# Tuning an antibody against an HI1506-related protein

The starting design is an antibody Fv that sits with both chains against an HI1506-related protein from Pseudomonadota.

Target: MATTLKIKGLRIVSRKEGFRRAGRAFGAEPVEIPLSDLKKAEIEALKDEPMLVVTETEIEPLKAAEPTKAG

Starting design: VH: EVKLVESGGGLVQPGGSLKLSCAASGITEETRSSSWVRQTPEKRLEWVAYISDDSSYIYYPDTVKGRFTISRDNAKNSLYLQMSSLRSEDTAMYYCARLLKSDQPGGKYIVWGAGTTVTVSS VL: DIQMTQSPSSLSASLGGKVTITCKASQDIYDNLAWYQHKPGKGPRLLIQYADILQPDIPSRFTGSGSGRDYSFSISNLEPEDIAIYYCLQDDSPATFGGGTQLEIK

Computed backbone of the complex, before any changes:
């Protein structure tokens, strides 16, 4: 396991393309959302929804000042 | 077959308290959220309490917030509603509902009880 | 919270006939609408989910349609067992019910 700073999030796939829940659209392409971007009610609505496959995951945070590495 | 049976309803005076219970039989152990919903004498359905599978999220509408407490005991497959400071407008048939995990992709498998009557009258 | 306006509040129809009930949401609900049947002495029964998806073991004479804010529910070939109160429910959190429609069969 690489030692990096990660935050908790949800990885979400919908069984129906274009399905909307908690103000967001989902489909076959996985969407990862930090828990910090969701209210508690939204997290519960997503987790409780049978149309969605929701997994807790760790994601690298989107940071405004993340350093850019020259290749 | 999963069945839900509510109990604990009855006649109570305003300001009184009741505790409702909802027992599940035919248990699968694959539950999601659970709720209490009431039907008023005017035949309106009102959502009065919601609890997540692990009790980490609980929601009440403003009409009952501070007076009703939902809880669950997953080991006993039971759901509870503690009602206090009861008012005449709380008179209703109270139903428990459980959302269960389904083998059908995207399917909602929700089970309801037949209800228990609460009458708040002086 | 999303308000659901259900019409009519009551209706009466003949056996074998067809009825239609409507629900209008106060904002787009993106097909997150269910239809329930409720009979005395029993718990509510889910008939249709996601606006038009008929639930298992529900007869095909029950149908749902609509999108956006405007949704409809119909029962064709009415039978005596269809006497009930019908409710729409928008089930994006927090869930809210329509006011109900009492169906009588004469």
């Amino acid at each position: 396991m690489a030692t990096t700073l990660k935050i908790k999030g949800l990885r979400i796939v919908s069984r129906k393309e274009g399905f909307r829940r908690a103000g967001r659209a989902f489909g076959a392409e996985p969407v990862e959302i930090p828990l910090s971007d969701l209210k508690k009610a939204e997290i519960e609505a997503l987790k409780d929804e049978p149309m969605l496959v929701v997994t807790e995951t760790e994601i690298e945070p989107l940071k405004a000042a993340e350093p850019t590495k020259a290749g | 077959e999963v069945k839900l049976v509510e109990s604990g309803g009855g006649l109570v005076q305003p300001g009184g308290s009741l505790k409702l219970s909802c027992a599940a039989s035919g248990i699968t152990e694959e539950t999601r959220s659970s709720s209490w919903v009431r039907q008023t004498p005017e035949k309106r359905l009102e959502w009065v309490a919601y609890i997540s599978d692990d009790s980490s999220y609980i929601y009440y509408p403003d009409t009952v917030k501070g007076r009703f407490t939902i809880s669950r005991d997953n080991a006993k497959n039971s759901l509870y509603l503690q009602m206090s400071s009861l008012r005449s407008e709380d008179t209703a048939m109270y139903y428990c509902a459980r959302l269960l995990k389904s083998d059908q992709p995207g399917g909602k498998y929700i089970v309801w009880g037949a209800g228990t009557t609460v009458t708040v009258s002086s | 919270d999303i308000q659901m306006t259900q019409s009519p509040s009551s209706l009466s129809a003949s056996l074998g006939g067809k009825v239609t009930i409507t629900c209008k949401a106060s904002q787009d609900i993106y097909d997150n609408l269910a239809w329930y049947q409720h009979k005395p002495g029993k718990g509510p029964r889910l008939l249709i989910q996601y606006a038009d998806i008929l639930q298992p073991d529900i007869p095909s004479r029950f149908t749902g349609s609509g999108s956006g804010r405007d949704y409809s529910f119909s029962i064709s070939n009415l039978e005596p067992e269809d006497i009930a109160i019908y409710y729409c429910l928008q089930d994006d959190s927090p869930a809210t019910f329509g006011g109900g429609t009492q169906l009588e069969i004469k």

Numbering is sequential along each chain. The heavy chain lies along the target helix spanning Lys40 to Asp48, while the light chain meets the strand from Phe19 to Arg21 and the loop bearing Glu49 and Met51. All structures and effects on binding are computed rather than measured.

## 1. Heavy-chain S33R + Y50R + light-chain Y50H

Heavy-chain Ser33 hydrogen-bonds to target Asp48, and heavy-chain Tyr50 to Glu44 and Asp48. Light-chain Tyr50 rests against target Phe19, Glu49 and Met51. Does replacing them help, hurt or do nothing?

It is predicted to hurt badly. The model cannot place this antibody reliably, so contacts cannot explain why, although arginine might seem suited to an acidic patch.

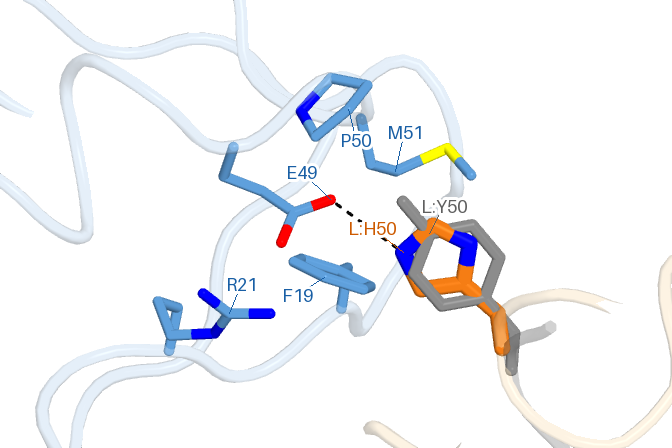
Light-chain Y50H, with the old side chain gray, the new one orange, and target residues including Phe19, Glu49 and Met51 blue. The close-ups each come from a single predicted structure, whose polar contacts are dashed; the text counts only contacts that most of the models share.

## 2. Heavy-chain Y57D + G106Q

Heavy-chain Tyr57 lies against target Lys40, Ala41 and Glu44, while heavy-chain Gly106 grazes Arg15, Pro50 and Met51. Is binding stronger or weaker after these mutations?

Much weaker, by prediction, with no trustworthy arrangement of the complex. Aspartate may sacrifice ring packing and repel Glu44, but neither mutation is tested alone.

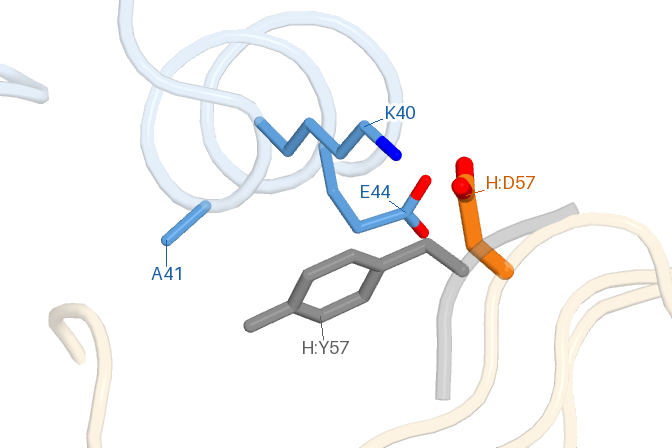
Heavy-chain Y57D overlaid on the earlier pose, beside target Lys40, Ala41 and Glu44.

## 3. Heavy-chain R32L

Heavy-chain Arg32 only brushes the target from Lys47 to Pro50. Which binds more strongly, the leucine variant or the running best?

The variant is predicted to, and becomes the running best. Leu32 makes no lasting contact, but heavy-chain Ser52 and Leu99 now pack against target Glu44 and Asp48 respectively, and heavy-chain Lys108 hydrogen-bonds to the Lys47 backbone. Heavy-chain Ser33 loses its backbone bond to Asp48, and heavy-chain Tyr50 its bond to Glu44. The benefit may come indirectly from this resettling.

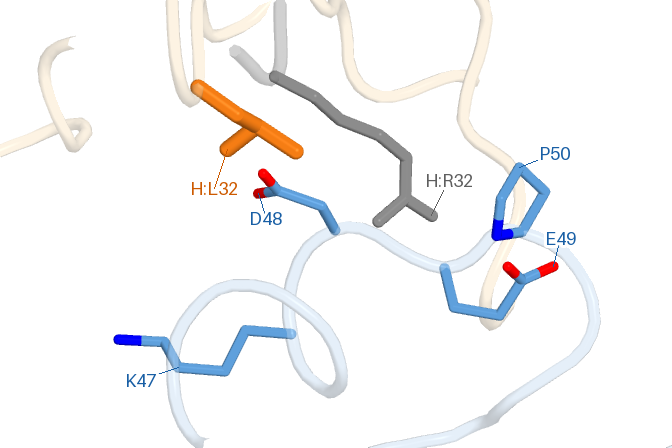
Heavy-chain R32L beside target Lys47 through Pro50.

## 4. Heavy-chain L99H + light-chain Y30R + Y50F

Heavy-chain Leu99 touches target Asp48, and light-chain Tyr30 touches Arg20. Besides packing, light-chain Tyr50 hydrogen-bonds to Glu49 and the Met51 backbone. Are these mutations helpful, harmful or neutral?

Very harmful, the model predicts, and the new contacts are uncertain. Phenylalanine lacks tyrosine's hydrogen-bonding hydroxyl, and arginine could repel Arg20. Either might contribute.

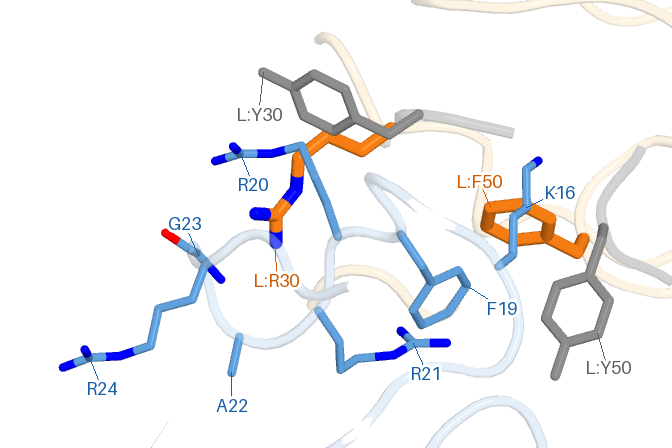
Light-chain Y50F + Y30R overlaid on the earlier pose, near target Phe19, Arg20 and Arg21.

## 5. Light-chain D31W

Light-chain Asp31 just reaches target Lys16. Does tryptophan make binding stronger or weaker?

Predicted binding is far weaker. Trp31 also just reaches Lys16, so direct contacts explain little. Removing a negative charge near that lysine may cost longer-range attraction.

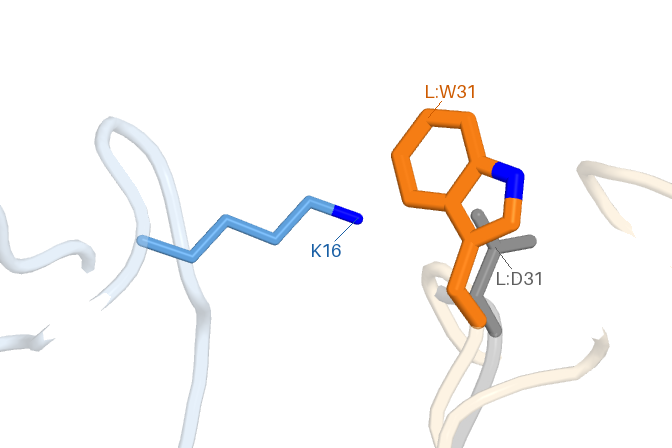
Light-chain D31W beside target Lys16.

## 6. Light-chain N32L + I53E

Light-chain Asn32 hydrogen-bonds to the backbone of target Arg20, while light-chain Ile53 has no regular partner. Does this variant or the running best bind more strongly?

The variant appears stronger in the model, and both mutations are kept. Leu32 packs against target Phe19 and Arg21, and Glu53 skims Arg15 and Met51. Nonpolar packing may outweigh the lost hydrogen bond, and glutamate may suit the basic surroundings, but their contributions cannot be separated.

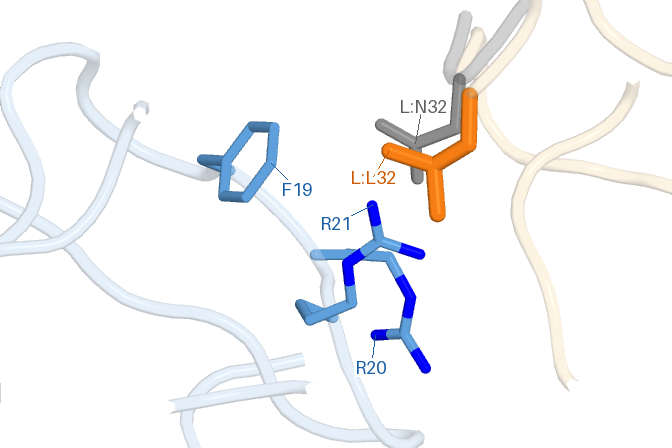
Light-chain N32L beside target Phe19, Arg20 and Arg21.

## 7. Heavy-chain L32R + G107L + light-chain A95Y

Heavy-chain Leu32 and Gly107 and light-chain Ala95 all lack steady contact with the target. Does changing them help, hurt or do nothing?

It helps, by prediction, and this design becomes the running best. The restored Arg32 hydrogen-bonds to the backbone of target Lys47, Leu107 grazes Pro50, and Tyr95 finds no lasting partner. The hydrogen bonds lost in design 3 return, while the heavy-chain Leu99 and Lys108 contacts gained there disappear. Heavy-chain Pro105 packs against target Arg15, and heavy-chain Asp53 no longer sits close to the like-charged Glu44.

Since removing Arg32 was favorable earlier, the accompanying mutations may supply the gain or change what this position prefers.

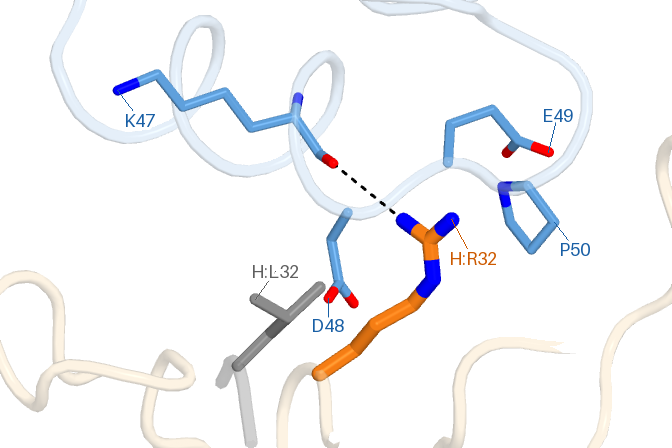
Heavy-chain L32R beside target Lys47 through Pro50.

## 8. Heavy-chain G106L

Heavy-chain Gly106 lightly touches target Arg15, Pro50 and Met51. Is binding stronger or weaker with leucine?

Weaker, according to the model. Leu106 packs against Met51, but heavy-chain Lys108 loses its packing against Pro50, while also escaping the like charge of target Arg21. Glycine's flexibility may help this loop sit well.

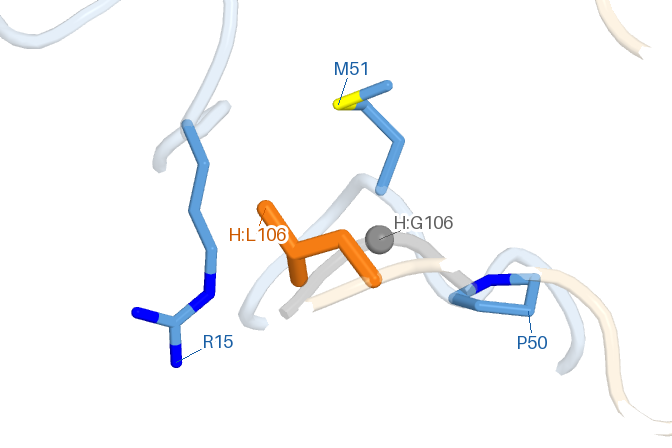
Heavy-chain G106L beside target Arg15, Pro50 and Met51.

## 9. Heavy-chain S52V + light-chain Y30R + D92S

Heavy-chain Ser52 rests against target Glu44, light-chain Tyr30 lies against Arg20, and light-chain Asp92 brushes Arg21. Which binds more strongly, this variant or the running best?

The running best, by a wide predicted margin. The variant has no dependable placement, though making the light chain more positive beside these arginines is a plausible liability.

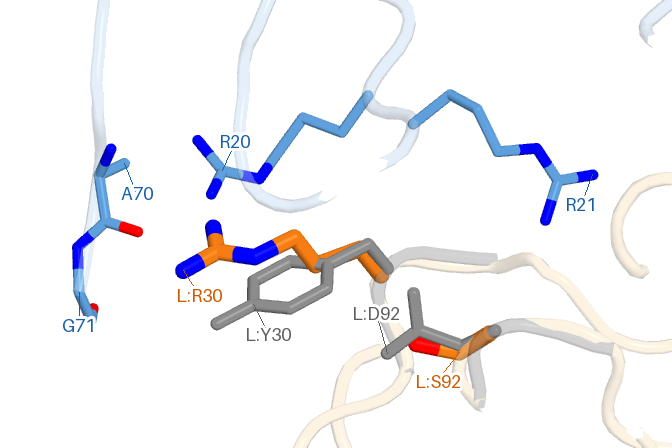
Light-chain Y30R + D92S overlaid on the earlier pose, near target Arg20 and Arg21.

## 10. Heavy-chain R32Q

Heavy-chain Arg32 hydrogen-bonds to the backbone of target Lys47. Is glutamine helpful, harmful or neutral?

Harmful, by prediction. Gln32 merely skims Lys47 and Asp48, heavy-chain Ser33 loses its backbone bond to Asp48, and heavy-chain Tyr50 lets go of Glu44. New contacts from heavy-chain Leu99 and Gly106 apparently fail to compensate. Leucine caused a similar shift in design 3 but preserved Tyr50's packing, which may partly explain the difference.

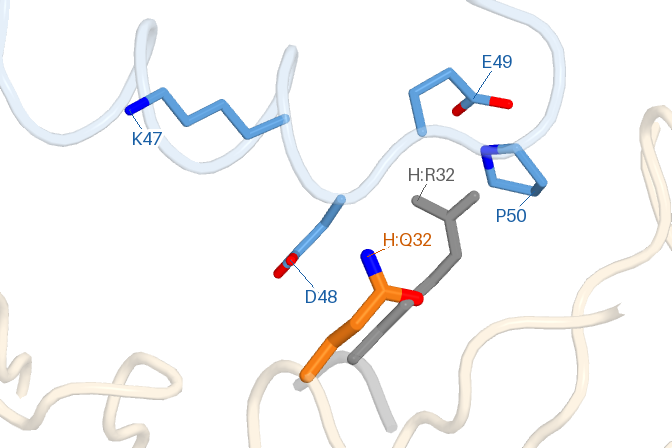
Heavy-chain R32Q beside target Lys47 through Pro50.

## 11. Heavy-chain R32Y + light-chain E53R + D91W

In the running best, heavy-chain Arg32 bonds to target Lys47, while light-chain Glu53 and Asp91 form salt bridges with Lys16 and Arg21 respectively. Do these mutations strengthen or weaken binding?

They are expected to weaken it greatly. No reliable complex emerges, but removing the acidic partners of Lys16 and Arg21 probably contributes.

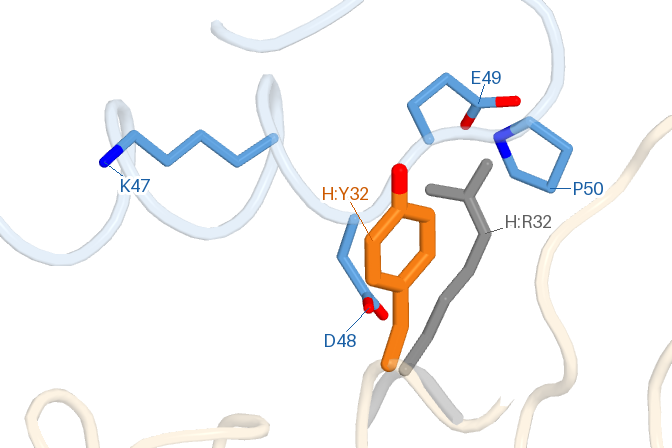
Heavy-chain R32Y overlaid on the earlier pose, beside target Lys47 through Pro50.

## 12. Heavy-chain Y50L + Y57F + light-chain D91H

Heavy-chain Tyr50 hydrogen-bonds to target Glu44 and Asp48, heavy-chain Tyr57 covers the same helix, and light-chain Asp91 pairs with Arg21. Does the variant or the running best bind more strongly?

The running best has far stronger computed binding. Phe57 preserves the ring packing, but Leu50 hardly reaches Glu44, and His91 keeps only its backbone hydrogen bond to Arg21. The missing polar interactions are the likeliest cause.

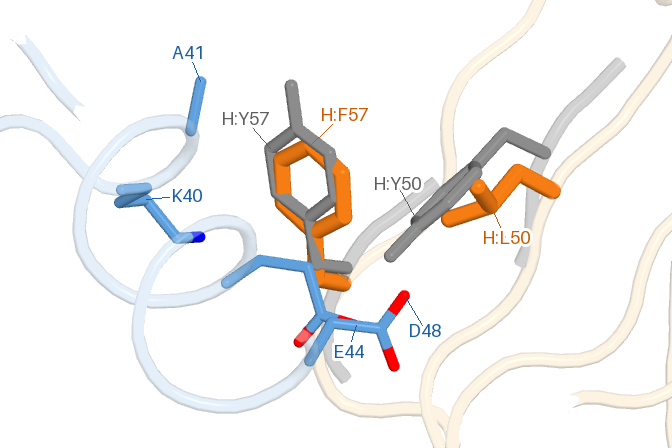
Heavy-chain Y57F + Y50L beside target Lys40, Ala41, Glu44 and Asp48.

## 13. Light-chain D91Q

Light-chain Asp91 holds target Arg21 through a salt bridge and a backbone hydrogen bond. Does glutamine help, hurt or do nothing?

It hurts predicted binding. The backbone bond survives, but the salt bridge goes, as does heavy-chain Tyr50's hydrogen bond to target Glu44. Light-chain Asp92 pairs with Arg21 instead, apparently an inadequate substitute.

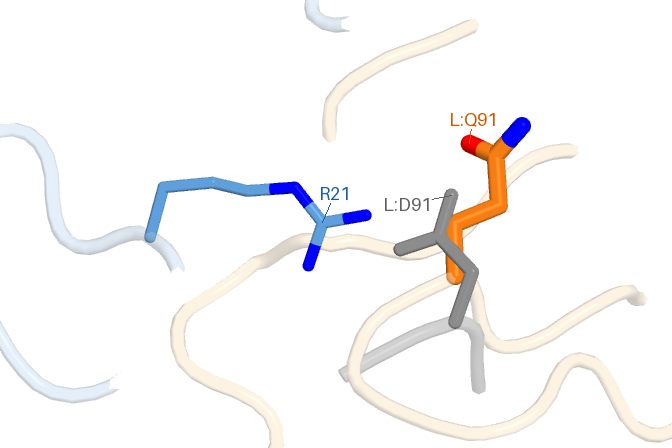
Light-chain D91Q beside target Arg21.

## 14. Light-chain Y30D

Light-chain Tyr30 lies against target Arg20. Is binding stronger or weaker with aspartate?

Neither: the predictions are about equal, so tyrosine stays. Asp30 still packs against Arg20 and forms salt bridges with it and target Lys69. Charge attraction may roughly repay the loss of the ring.

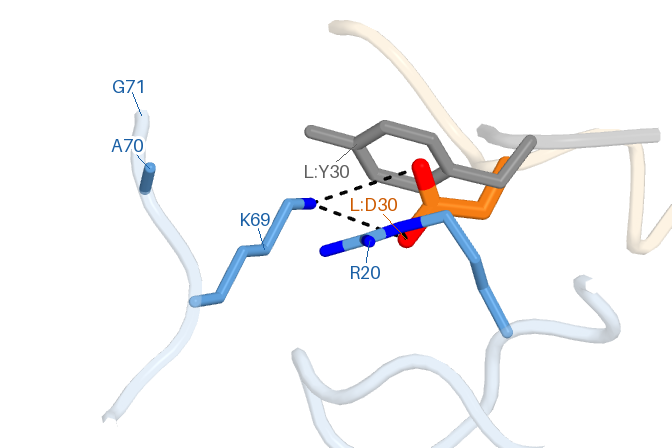
Light-chain Y30D near target Arg20 and Lys69.

## 15. Light-chain D91N

Light-chain Asp91, the salt-bridge partner of target Arg21, becomes asparagine. Which binds more strongly, the variant or the running best?

The running best, the model predicts. Asn91 retains only the backbone bond, and heavy-chain Tyr50 again loses its hydrogen bond to target Glu44. Because asparagine closely matches aspartate in size, charge is probably what matters.

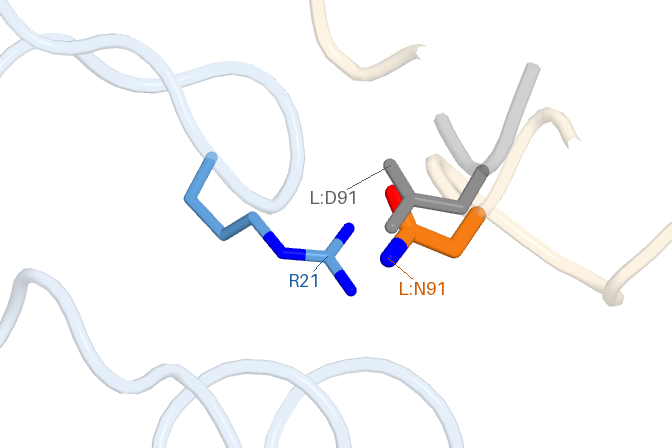
Light-chain D91N beside target Arg21.

## 16. Heavy-chain K108F

Heavy-chain Lys108 packs against target Pro50 and sits near the similarly charged Arg21. Is phenylalanine helpful, harmful or neutral?

It is predicted to be very harmful, and the structure is too uncertain to show why. A rigid ring may not fit where flexible lysine does.

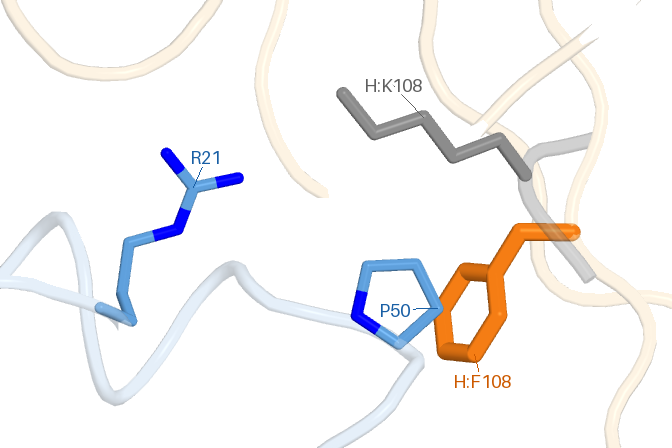
Heavy-chain K108F overlaid on the earlier pose, beside target Arg21 and Pro50.

## The overall best

Design 7 is the best, with predicted binding far stronger than at the start. It carries heavy-chain G107L + light-chain N32L + I53E + A95Y, with heavy-chain position 32 back at arginine.

Final design: VH: EVKLVESGGGLVQPGGSLKLSCAASGITEETRSSSWVRQTPEKRLEWVAYISDDSSYIYYPDTVKGRFTISRDNAKNSLYLQMSSLRSEDTAMYYCARLLKSDQPGLKYIVWGAGTTVTVSS VL: DIQMTQSPSSLSASLGGKVTITCKASQDIYDLLAWYQHKPGKGPRLLIQYADELQPDIPSRFTGSGSGRDYSFSISNLEPEDIAIYYCLQDDSPYTFGGGTQLEIK

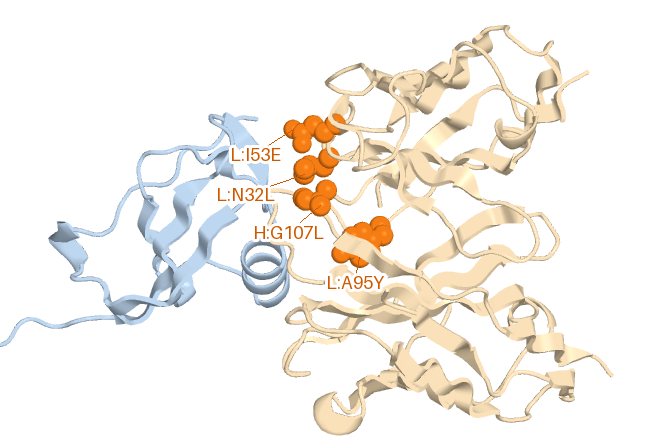
The final complex, with the target pale blue, the antibody pale orange and side chains that differ from the start as orange spheres.

## What does this target want from a binder?

Along the target helix, the predictions favor hydrogen-bond donors at heavy-chain Ser33 and Tyr50, facing Asp48 and Glu44, and an aromatic ring at heavy-chain position 57. The preference at heavy-chain position 32 seems to depend on context, with arginine ahead of glutamine in the final design.

Around the target's basic residues, they favor an acidic light chain, most clearly Asp91 opposite Arg21, and probably Asp31 and Glu53 near Lys16. Light-chain Leu32 and Tyr50 supply packing around target Phe19, while light-chain position 30 accepts tyrosine or aspartate.

The predictions argue against neutralizing light-chain Asp91, or placing tryptophan at light-chain position 31, leucine at heavy-chain 106 or phenylalanine at heavy-chain 108. Adding positive charge near target Lys16 or Arg20 also looks unfavorable, though that evidence comes only from combined mutations.